# Nanobody side chains against a DUF3052 domain-containing protein

The target is a bacterial DUF3052 domain-containing protein.

Target sequence: MNTSGYSGTPLAKKLGIKDGFKIKIVNGPDYYFNLFTDFPSNTHAILDLNTKKDFIHVFAKEEAELNNIINQLSQEIEQNGIIWISWPKKSSKVETDLNGNKVRKIGLETGLVDIKVCAIDEIWSGLKFVIPVKNRNKE

Starting nanobody, numbered sequentially: EVQLVESGGGLVQAGGSLGLSCSASGLSVSRSLNGWYRQAPGKQREFVARIVGEGSTKYADTVKGRFTISRDNAKNTVYLQMNSLKPEDTAVYYCSSWSVSPGEYWGQGTLVTVSS

Computed backbone of the complex, before any changes:
């Protein structure tokens, strides 16, 4: 049951997942898909590094691990794509050296901009990032 | 090692019914996004149905009301019941299972032919 952080809005809508999205999930919990009542249709895992994704959700417990992977992940999203970064809540008692401030700092240093925070479940918090409009490859 | 094995395909007359099964090993369907897709000759693979979470389902508009996806977690098996079949439903039907670990996998497909 996903009552932690549940506000009546289904989780896929809160995360911005839409029909047809190309999706990558990194280090997600085994129960990730069980968190959803509204997961969109025609969505697929895209593992190829050269195929741009609409949506990436990365889960991390260690700052060093996140730093090692986030720059590559930011290059894998569409110009209007979304990256959610999740870390364990303090209340979850899962060992972590991450917190919301560190995650925000890492995302900003990667060249992303943070949009909003939400609880994923009782264990994980999430922070939404996008490529700033001014940095997108458009004329 | 992950395997998805479809069965139940065959020849059926228009208006008839057919049930497909997808038996999974090496992953748990209960923790997966499970789907059915189909590919007709000369066409791209298209979405048919999916089931996720506590049994949340979605269907392509072309099959709504005629097809039902379901899942038996104890048998680690996903089903597609197809009713009121039309010649346009003729295709190779693929099951898919996407779990965060070990990943997304596809069966080899089962042919469904609907004759007029």
């Amino acid at each position: 049951m996903n009552t932690s952080g549940y506000s009546g809005t289904p989780l896929a809508k809160k995360l911005g997942i839409k029909d047809g999205f190309k999706i990558k999930i990194v280090n997600g919990p085994d129960y990730y898909f069980n968190l959803f009542t509204d997961f969109p249709s025609n969505t697929h895992a895209i593992l190829d590094l050269n195929t741009k994704k609409d949506f990436i959700h990365v889960f991390a417990k260690e700052e060093a691990e996140l730093n090692n992977i986030i720059n590559q992940l930011s290059q894998e999203i569409e110009q209007n794509g979304i990256i959610w970064i999740s870390w364990p809540k303090k209340s979850s008692k899962v060992e972590t050296d991450l917190n919301g401030n560190k995650v925000r700092k890492i995302g900003l240093e990667t060249g992303l901009v943070d949009i909003k925070v939400c609880a994923i479940d009782e264990i994980w918090s999430g922070l939404k990032f996008v490529i700033p409009v001014k940095n997108r490859n458009k004329e | 090692e992950v395997q998805l094995v479809e069965s139940g395909g065959g020849l059926v007359q228009a208006g008839g019914s057919l049930g497909l099964s997808c038996s999974a090993s090496g992953l748990s369907v209960s923790r997966s996004l499970n789907g059915w897709y189909r590919q007709a000759p000369g066409k791209q693979r298209e979405f048919v149905a999916r089931i996720v979470g506590e049994g949340s389902t979605k269907y392509a508009d072309t099959v709504k009301g005629r097809f039902t996806i379901s899942r038996d977690n104890a048998k680690n098996t996903v089903y597609l019941q197809m009713n009121s079949l039309k010649p346009e439903d003729t295709a190779v039907y693929y099951c898919s299972s996407w779990s965060v670990s070990p990943g997304e996998y596809w069966g080899q497909g089962t042919l469904v032919t609907v004759s007029s």

All structures and outcomes here were computed by a structure prediction model, and none has been tested experimentally.

## Contacts from CDR2 and CDR3

Round 1 tried V52T/E104M. The binder's Val52 had rested against target Phe33, while its Glu104 lay on target Ala45 and hydrogen-bonded to that residue's backbone. Predicted binding was weaker, and the model could not place the variant reliably. Threonine may have been too polar beside the ring, or methionine may have missed the hydrogen bond.

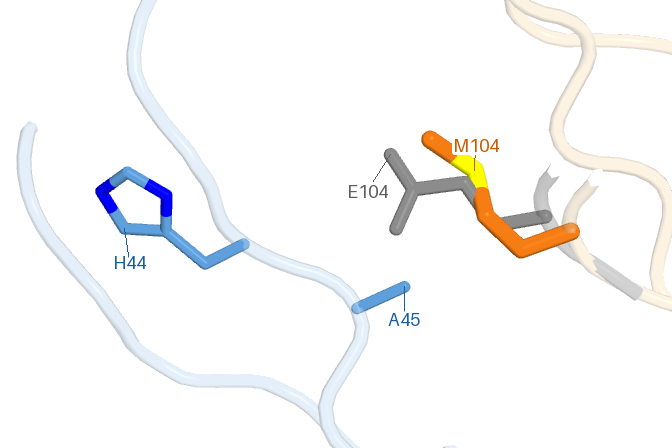
E104M near target His44 and Ala45, with the old side chain gray, the new one orange and target residues blue. Each close-up shows one of several predicted models, with close polar atoms joined by dashes; the description keeps to bonds found in a majority of the models.

Round 2 paired R50E/K58L in CDR2. Arg50 had lain against target Phe39 and hydrogen-bonded to its backbone, and Lys58 had contacted target Pro40 and Ser41. Predicted affinity was far lower, with no dependable binding mode. Removing two positive charges and adding a negative one near target Asp38 was a plausible cause.

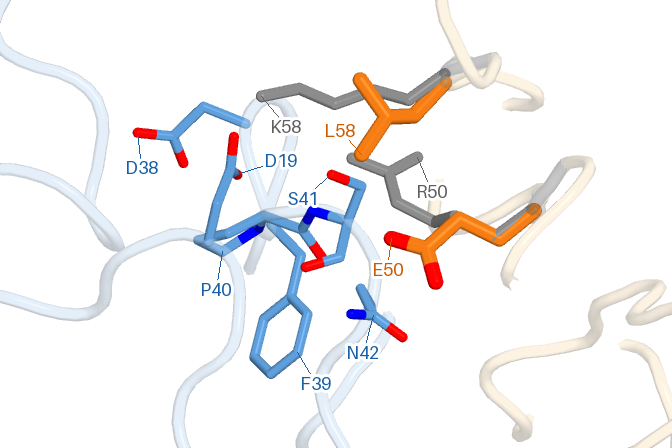
R50E/K58L laid onto the earlier design's pose, by target Asp38, Phe39, Pro40 and Ser41.

## The surface around target Phe33 and Asn34

Round 3 brought R31L/S56G. Arg31 in CDR1 had only grazed target Asp30, Tyr31, Phe33 and Asn34, while Ser56 in CDR2 sat against target Thr37 and hydrogen-bonded to its backbone. The variant was predicted to bind more tightly and became the working design.

Leu31 grazed the same residues, and Gly56 hardly reached Thr37. The binder's Ser30 gained a backbone hydrogen bond to target Asn34, while Glu104 stopped packing on target Ala45. The loops may have settled better, though neither swap could be credited alone.

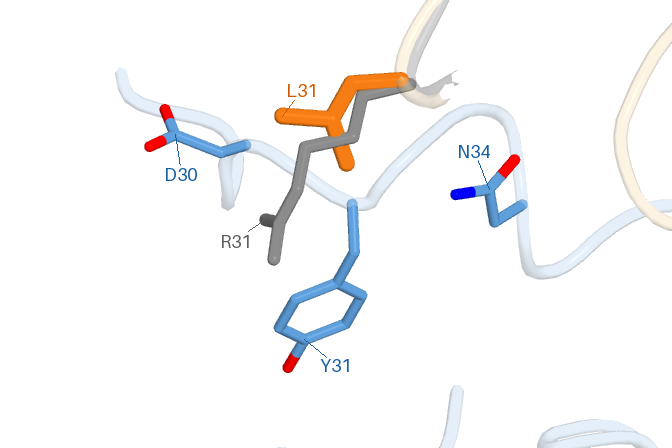
R31L beside target Asp30, Tyr31 and Asn34.

In round 4, L31N/V100K changed the lightly touching Leu31 along with CDR3's Val100, which had nestled among target Ile25, Gly28, Tyr32 and Phe33. The pair was expected to reduce affinity sharply. No trustworthy complex emerged, perhaps because lysine brought a charge into that largely nonpolar patch.

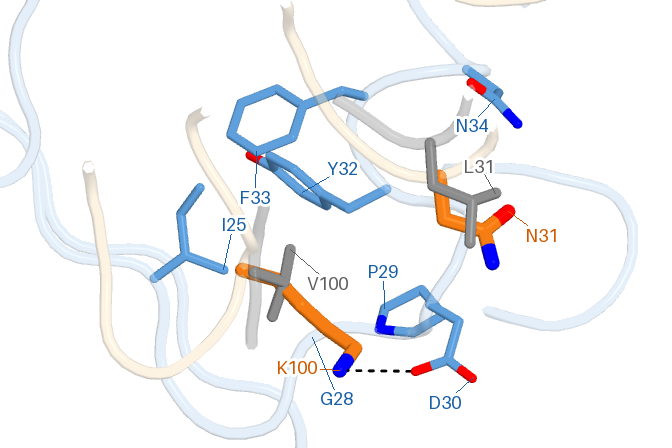
L31N/V100K with target Ile25, Gly28, Asp30, Tyr32, Phe33 and Asn34.

Round 5 tested R50K/G53D in CDR2, where Arg50 held the backbone of target Phe39 and Gly53 just brushed target Asn34. Predicted binding was much weaker, and the placement was uncertain. Lysine kept the charge but lacked arginine's flat, multi-donor tip, and aspartate may have strained a turn suited to glycine.

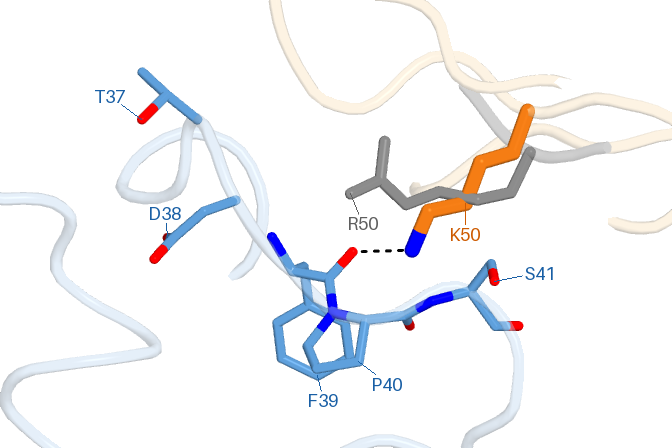
R50K near target Asp38, Phe39 and Pro40.

Round 6, G53F/G56E, replaced two CDR2 glycines that lightly touched target Asn34 and Thr37, respectively. This variant was predicted to bind far more weakly and found no convincing position. The loop may have needed glycine's flexibility or lacked room for large side chains.

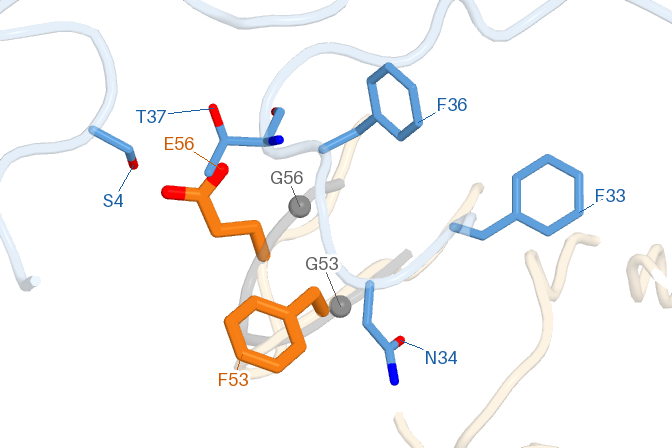
G53F/G56E beside target Phe33, Asn34, Phe36 and Thr37.

S30N/V100F followed in round 7. Ser30 had bonded to target Asn34 through its backbone, and Val100 occupied the patch between target Ile25 and Phe33. Predicted affinity fell steeply, leaving the binding mode unresolved. Phenylalanine was suitably hydrophobic but possibly too large.

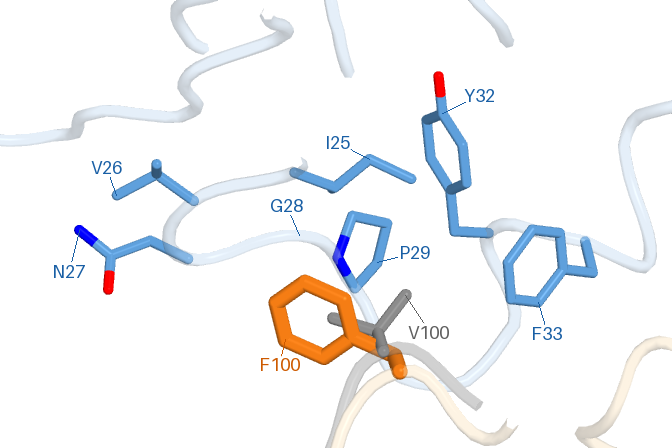
V100F among target Ile25, Gly28, Tyr32 and Phe33.

## The edge at target His44 and the neighboring loops

Round 8 combined K58Q/E104I. In the working design, Lys58 only skimmed target Asp19, Pro40 and Ser41, whereas Glu104 lay against target His44 and hydrogen-bonded to both it and the Ala45 backbone. The swaps were expected to reduce affinity greatly. The model gave no reliable arrangement, but isoleucine's side chain could not have replaced glutamate's hydrogen bonds.

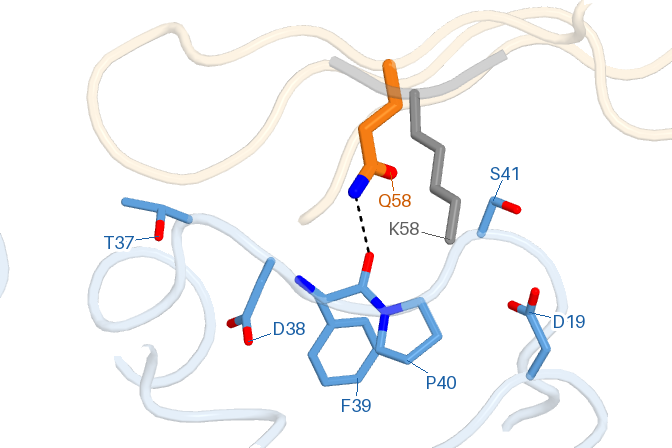
K58Q near target Asp19, Asp38, Pro40 and Ser41.

Round 9 used L33H/E104K, altering the CDR1 leucine that leaned on target Phe33 and Phe39 and the glutamate bonded to target His44 and Ala45. Much weaker binding was predicted, without a credible pose. Histidine probably suited the two rings poorly, and lysine replaced a hydrogen-bond acceptor with a donor of opposite charge.

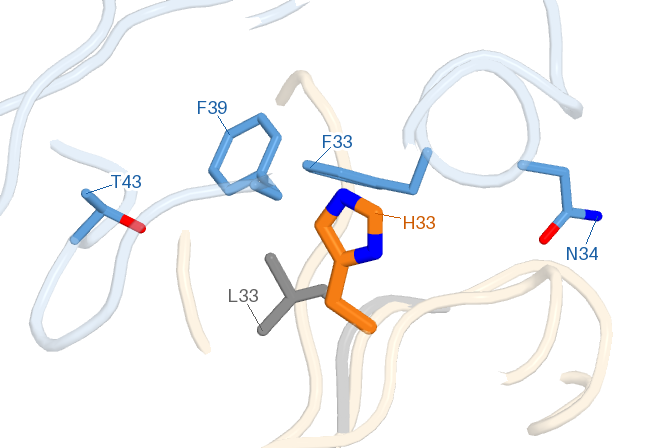
L33H laid onto the earlier design's pose, by target Phe33 and Phe39.

In round 10, S30V/E104D changed Ser30, with its backbone bond to target Asn34, and again the glutamate at target His44 and Ala45. Predicted affinity was far lower. Val30 kept the backbone bond, but Asp104 scarcely reached either partner. Aspartate has the same charge and is one carbon shorter, which suggested that reach mattered.

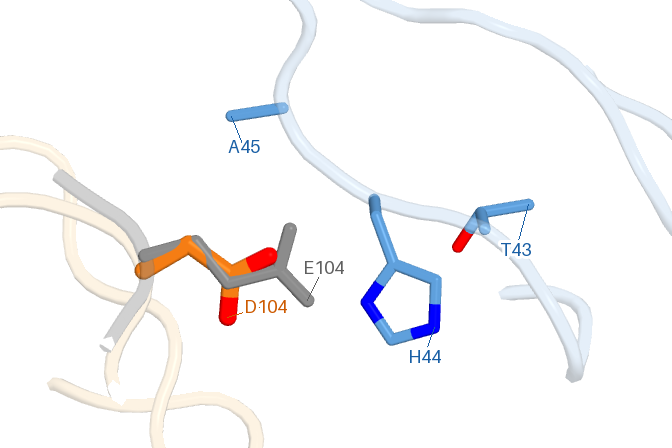
E104D beside target Thr43, His44 and Ala45.

## CDR1 and CDR3 along the aromatic patch

Round 11 introduced S30Y/S32Y in CDR1. Ser30 had supplied the backbone bond to target Asn34, and Ser32 had faintly touched target Phe33. The result was predicted to bind much more weakly and could not be positioned with confidence. Two bulky rings may have crowded or reshaped the loop.

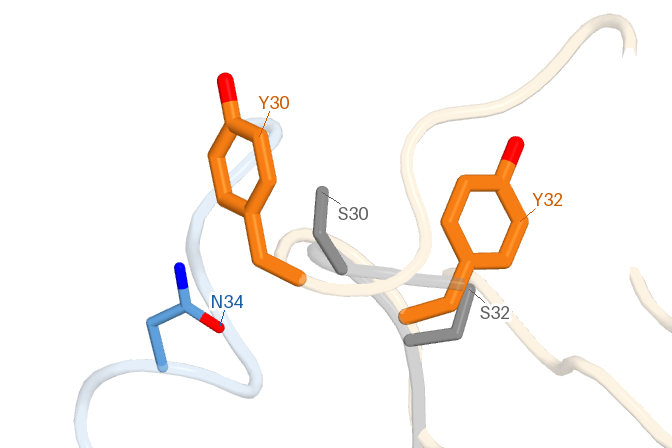
S30Y/S32Y near target Asn34.

Round 12 was K58Q/V100L, replacing the lysine that skimmed target Asp19, Pro40 and Ser41 and the valine set against target Ile25, Gly28, Tyr32 and Phe33. Predicted binding weakened greatly.

Leu100 kept valine's partners, Gln58 bonded to the target's Phe39 backbone, and Leu31 settled on target Tyr31. However, the binder's Arg50 moved from target Phe39 to Pro40 and Ser41, and Val52 lost its packing on target Phe33. Either swap could have nudged CDR2 out of place.

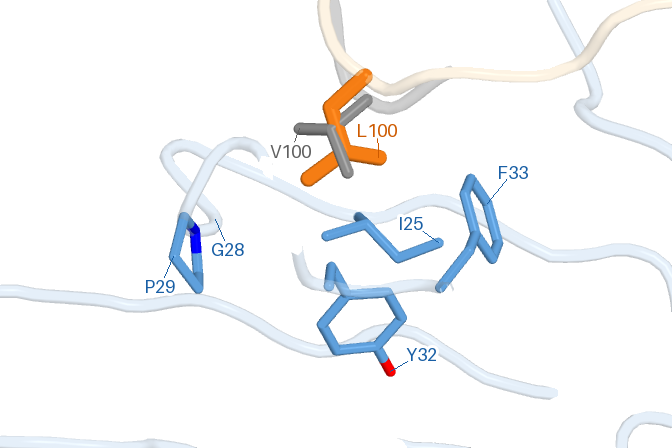
V100L among target Ile25, Gly28, Tyr32 and Phe33.

Round 13 made S99A/P102L in CDR3. Ser99 had barely met target Phe33, and Pro102 had no lasting target contact. Together they were expected to enhance affinity, and both were carried into the working design.

Neither new residue touched the target steadily, and the binder's Trp98 lost its packing on target Phe39, so contacts at the edited sites did not explain the gain. A change in loop shape might have helped. In this design, Lys58 also formed a salt bridge with target Asp38.

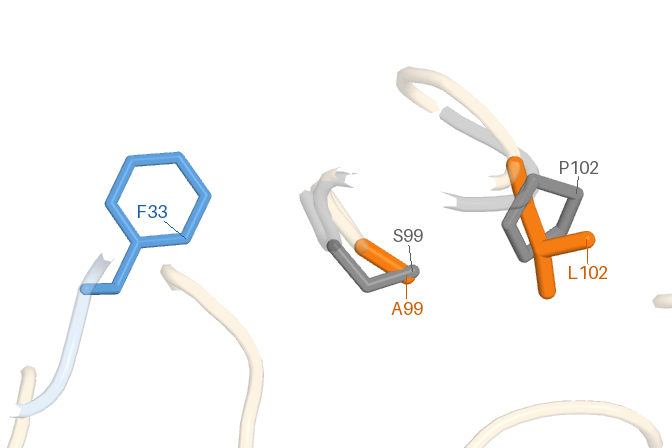
S99A/P102L near target Phe33.

## Position 58 and the loop at target Asp38

Round 14 tried L31R/K58I. Leu31 had grazed target Asp30, Tyr31, Phe33 and Asn34, while Lys58 lay against target Asp38 in its salt bridge. Predicted affinity dropped a long way.

Arg31 made a salt bridge to target Asp30, but Ile58 only brushed target Phe39 and Ser41. The binder's Arg50 left Phe39 for Pro40 and Ser41, and framework Phe47 came off target Asn42. The new ion pair apparently could not offset these losses.

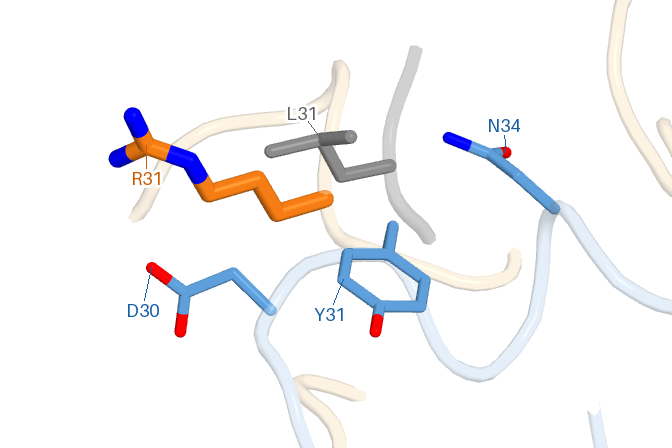
L31R beside target Asp30, Tyr31 and Asn34.

Round 15, G56S/K58I, changed the glycine skimming target Thr37 and the lysine paired with target Asp38. Binding was predicted to be far weaker.

Ser56 did not recover its original hydrogen bond, and Ile58 hardly touched target Phe39. Although Trp98 regained Phe39 and Arg50 added a bond to the target's Pro40 backbone, the binder's Phe47, Val52 and Trp106 lost their packing on target Asn42, Phe33 and His44, respectively. The missing salt bridge again seemed a likely contributor.

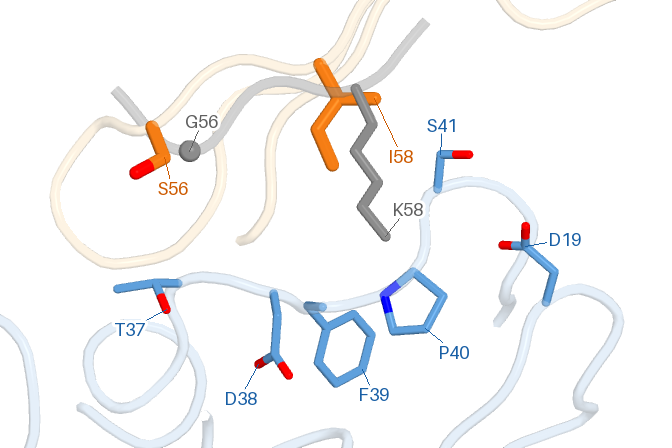
G56S/K58I near target Thr37, Asp38, Phe39 and Ser41.

Round 16 applied L31R/K58E to the leucine near target Asp30 and the lysine paired with target Asp38. This combination was predicted to bind much more weakly.

Arg31 rested on Asp30 without a salt bridge, and Glu58 hydrogen-bonded to target Ser41. The binder's Arg50 abandoned target Phe39 for Ser41 and Thr43, and Phe47 again lost target Asn42. Repulsion between Glu58 and Asp38 may have driven the rearrangement.

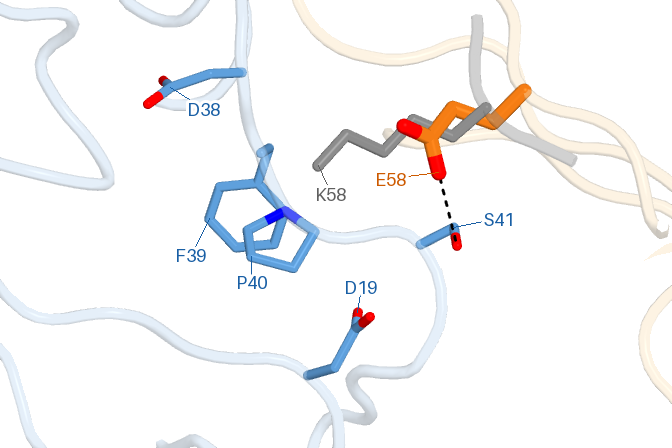
K58E near target Asp38, Phe39, Pro40 and Ser41.

## The whole interface

The best design came from round 13 and carried R31L/S56G/S99A/P102L. Its modelled interface was confident, and its predicted binding was far stronger than that of the starting nanobody.

Final sequence: EVQLVESGGGLVQAGGSLGLSCSASGLSVSLSLNGWYRQAPGKQREFVARIVGEGGTKYADTVKGRFTISRDNAKNTVYLQMNSLKPEDTAVYYCSSWAVSLGEYWGQGTLVTVSS

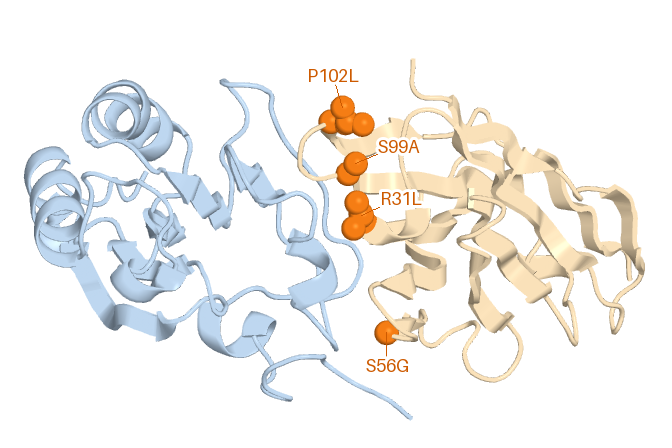
The final complex, with the target pale blue, the binder pale orange and side chains that differ from the start as orange spheres.

The predictions favored a hydrophobic center, with binder Leu33 and Val52 on target Phe33 and a compact Val100 among target Ile25, Gly28, Tyr32 and Phe33. Binder Trp98 spanned target Ile23, Ile25, Phe33 and Thr43 through Ala45. It was never swapped, nor were framework Tyr37 and Trp106 on target His44 or Phe47 on target Ser41 and Asn42.

Around that center, the predictions favored polar side chains with enough reach: Arg50 for the target's Phe39 backbone, Lys58 for its Asp38, and Glu104 for its His44 and Ala45. The binder's Ser30 added a backbone bond to target Asn34.

Because all swaps came in pairs, the verdicts on single positions remain inferences. Still, the predictions favored keeping glycine at binder positions 53 and 56, and avoiding bulk at 30 and 32, extra size or charge at 100, and any of the tested replacements for Arg50, Lys58 or Glu104, even those with the same charge.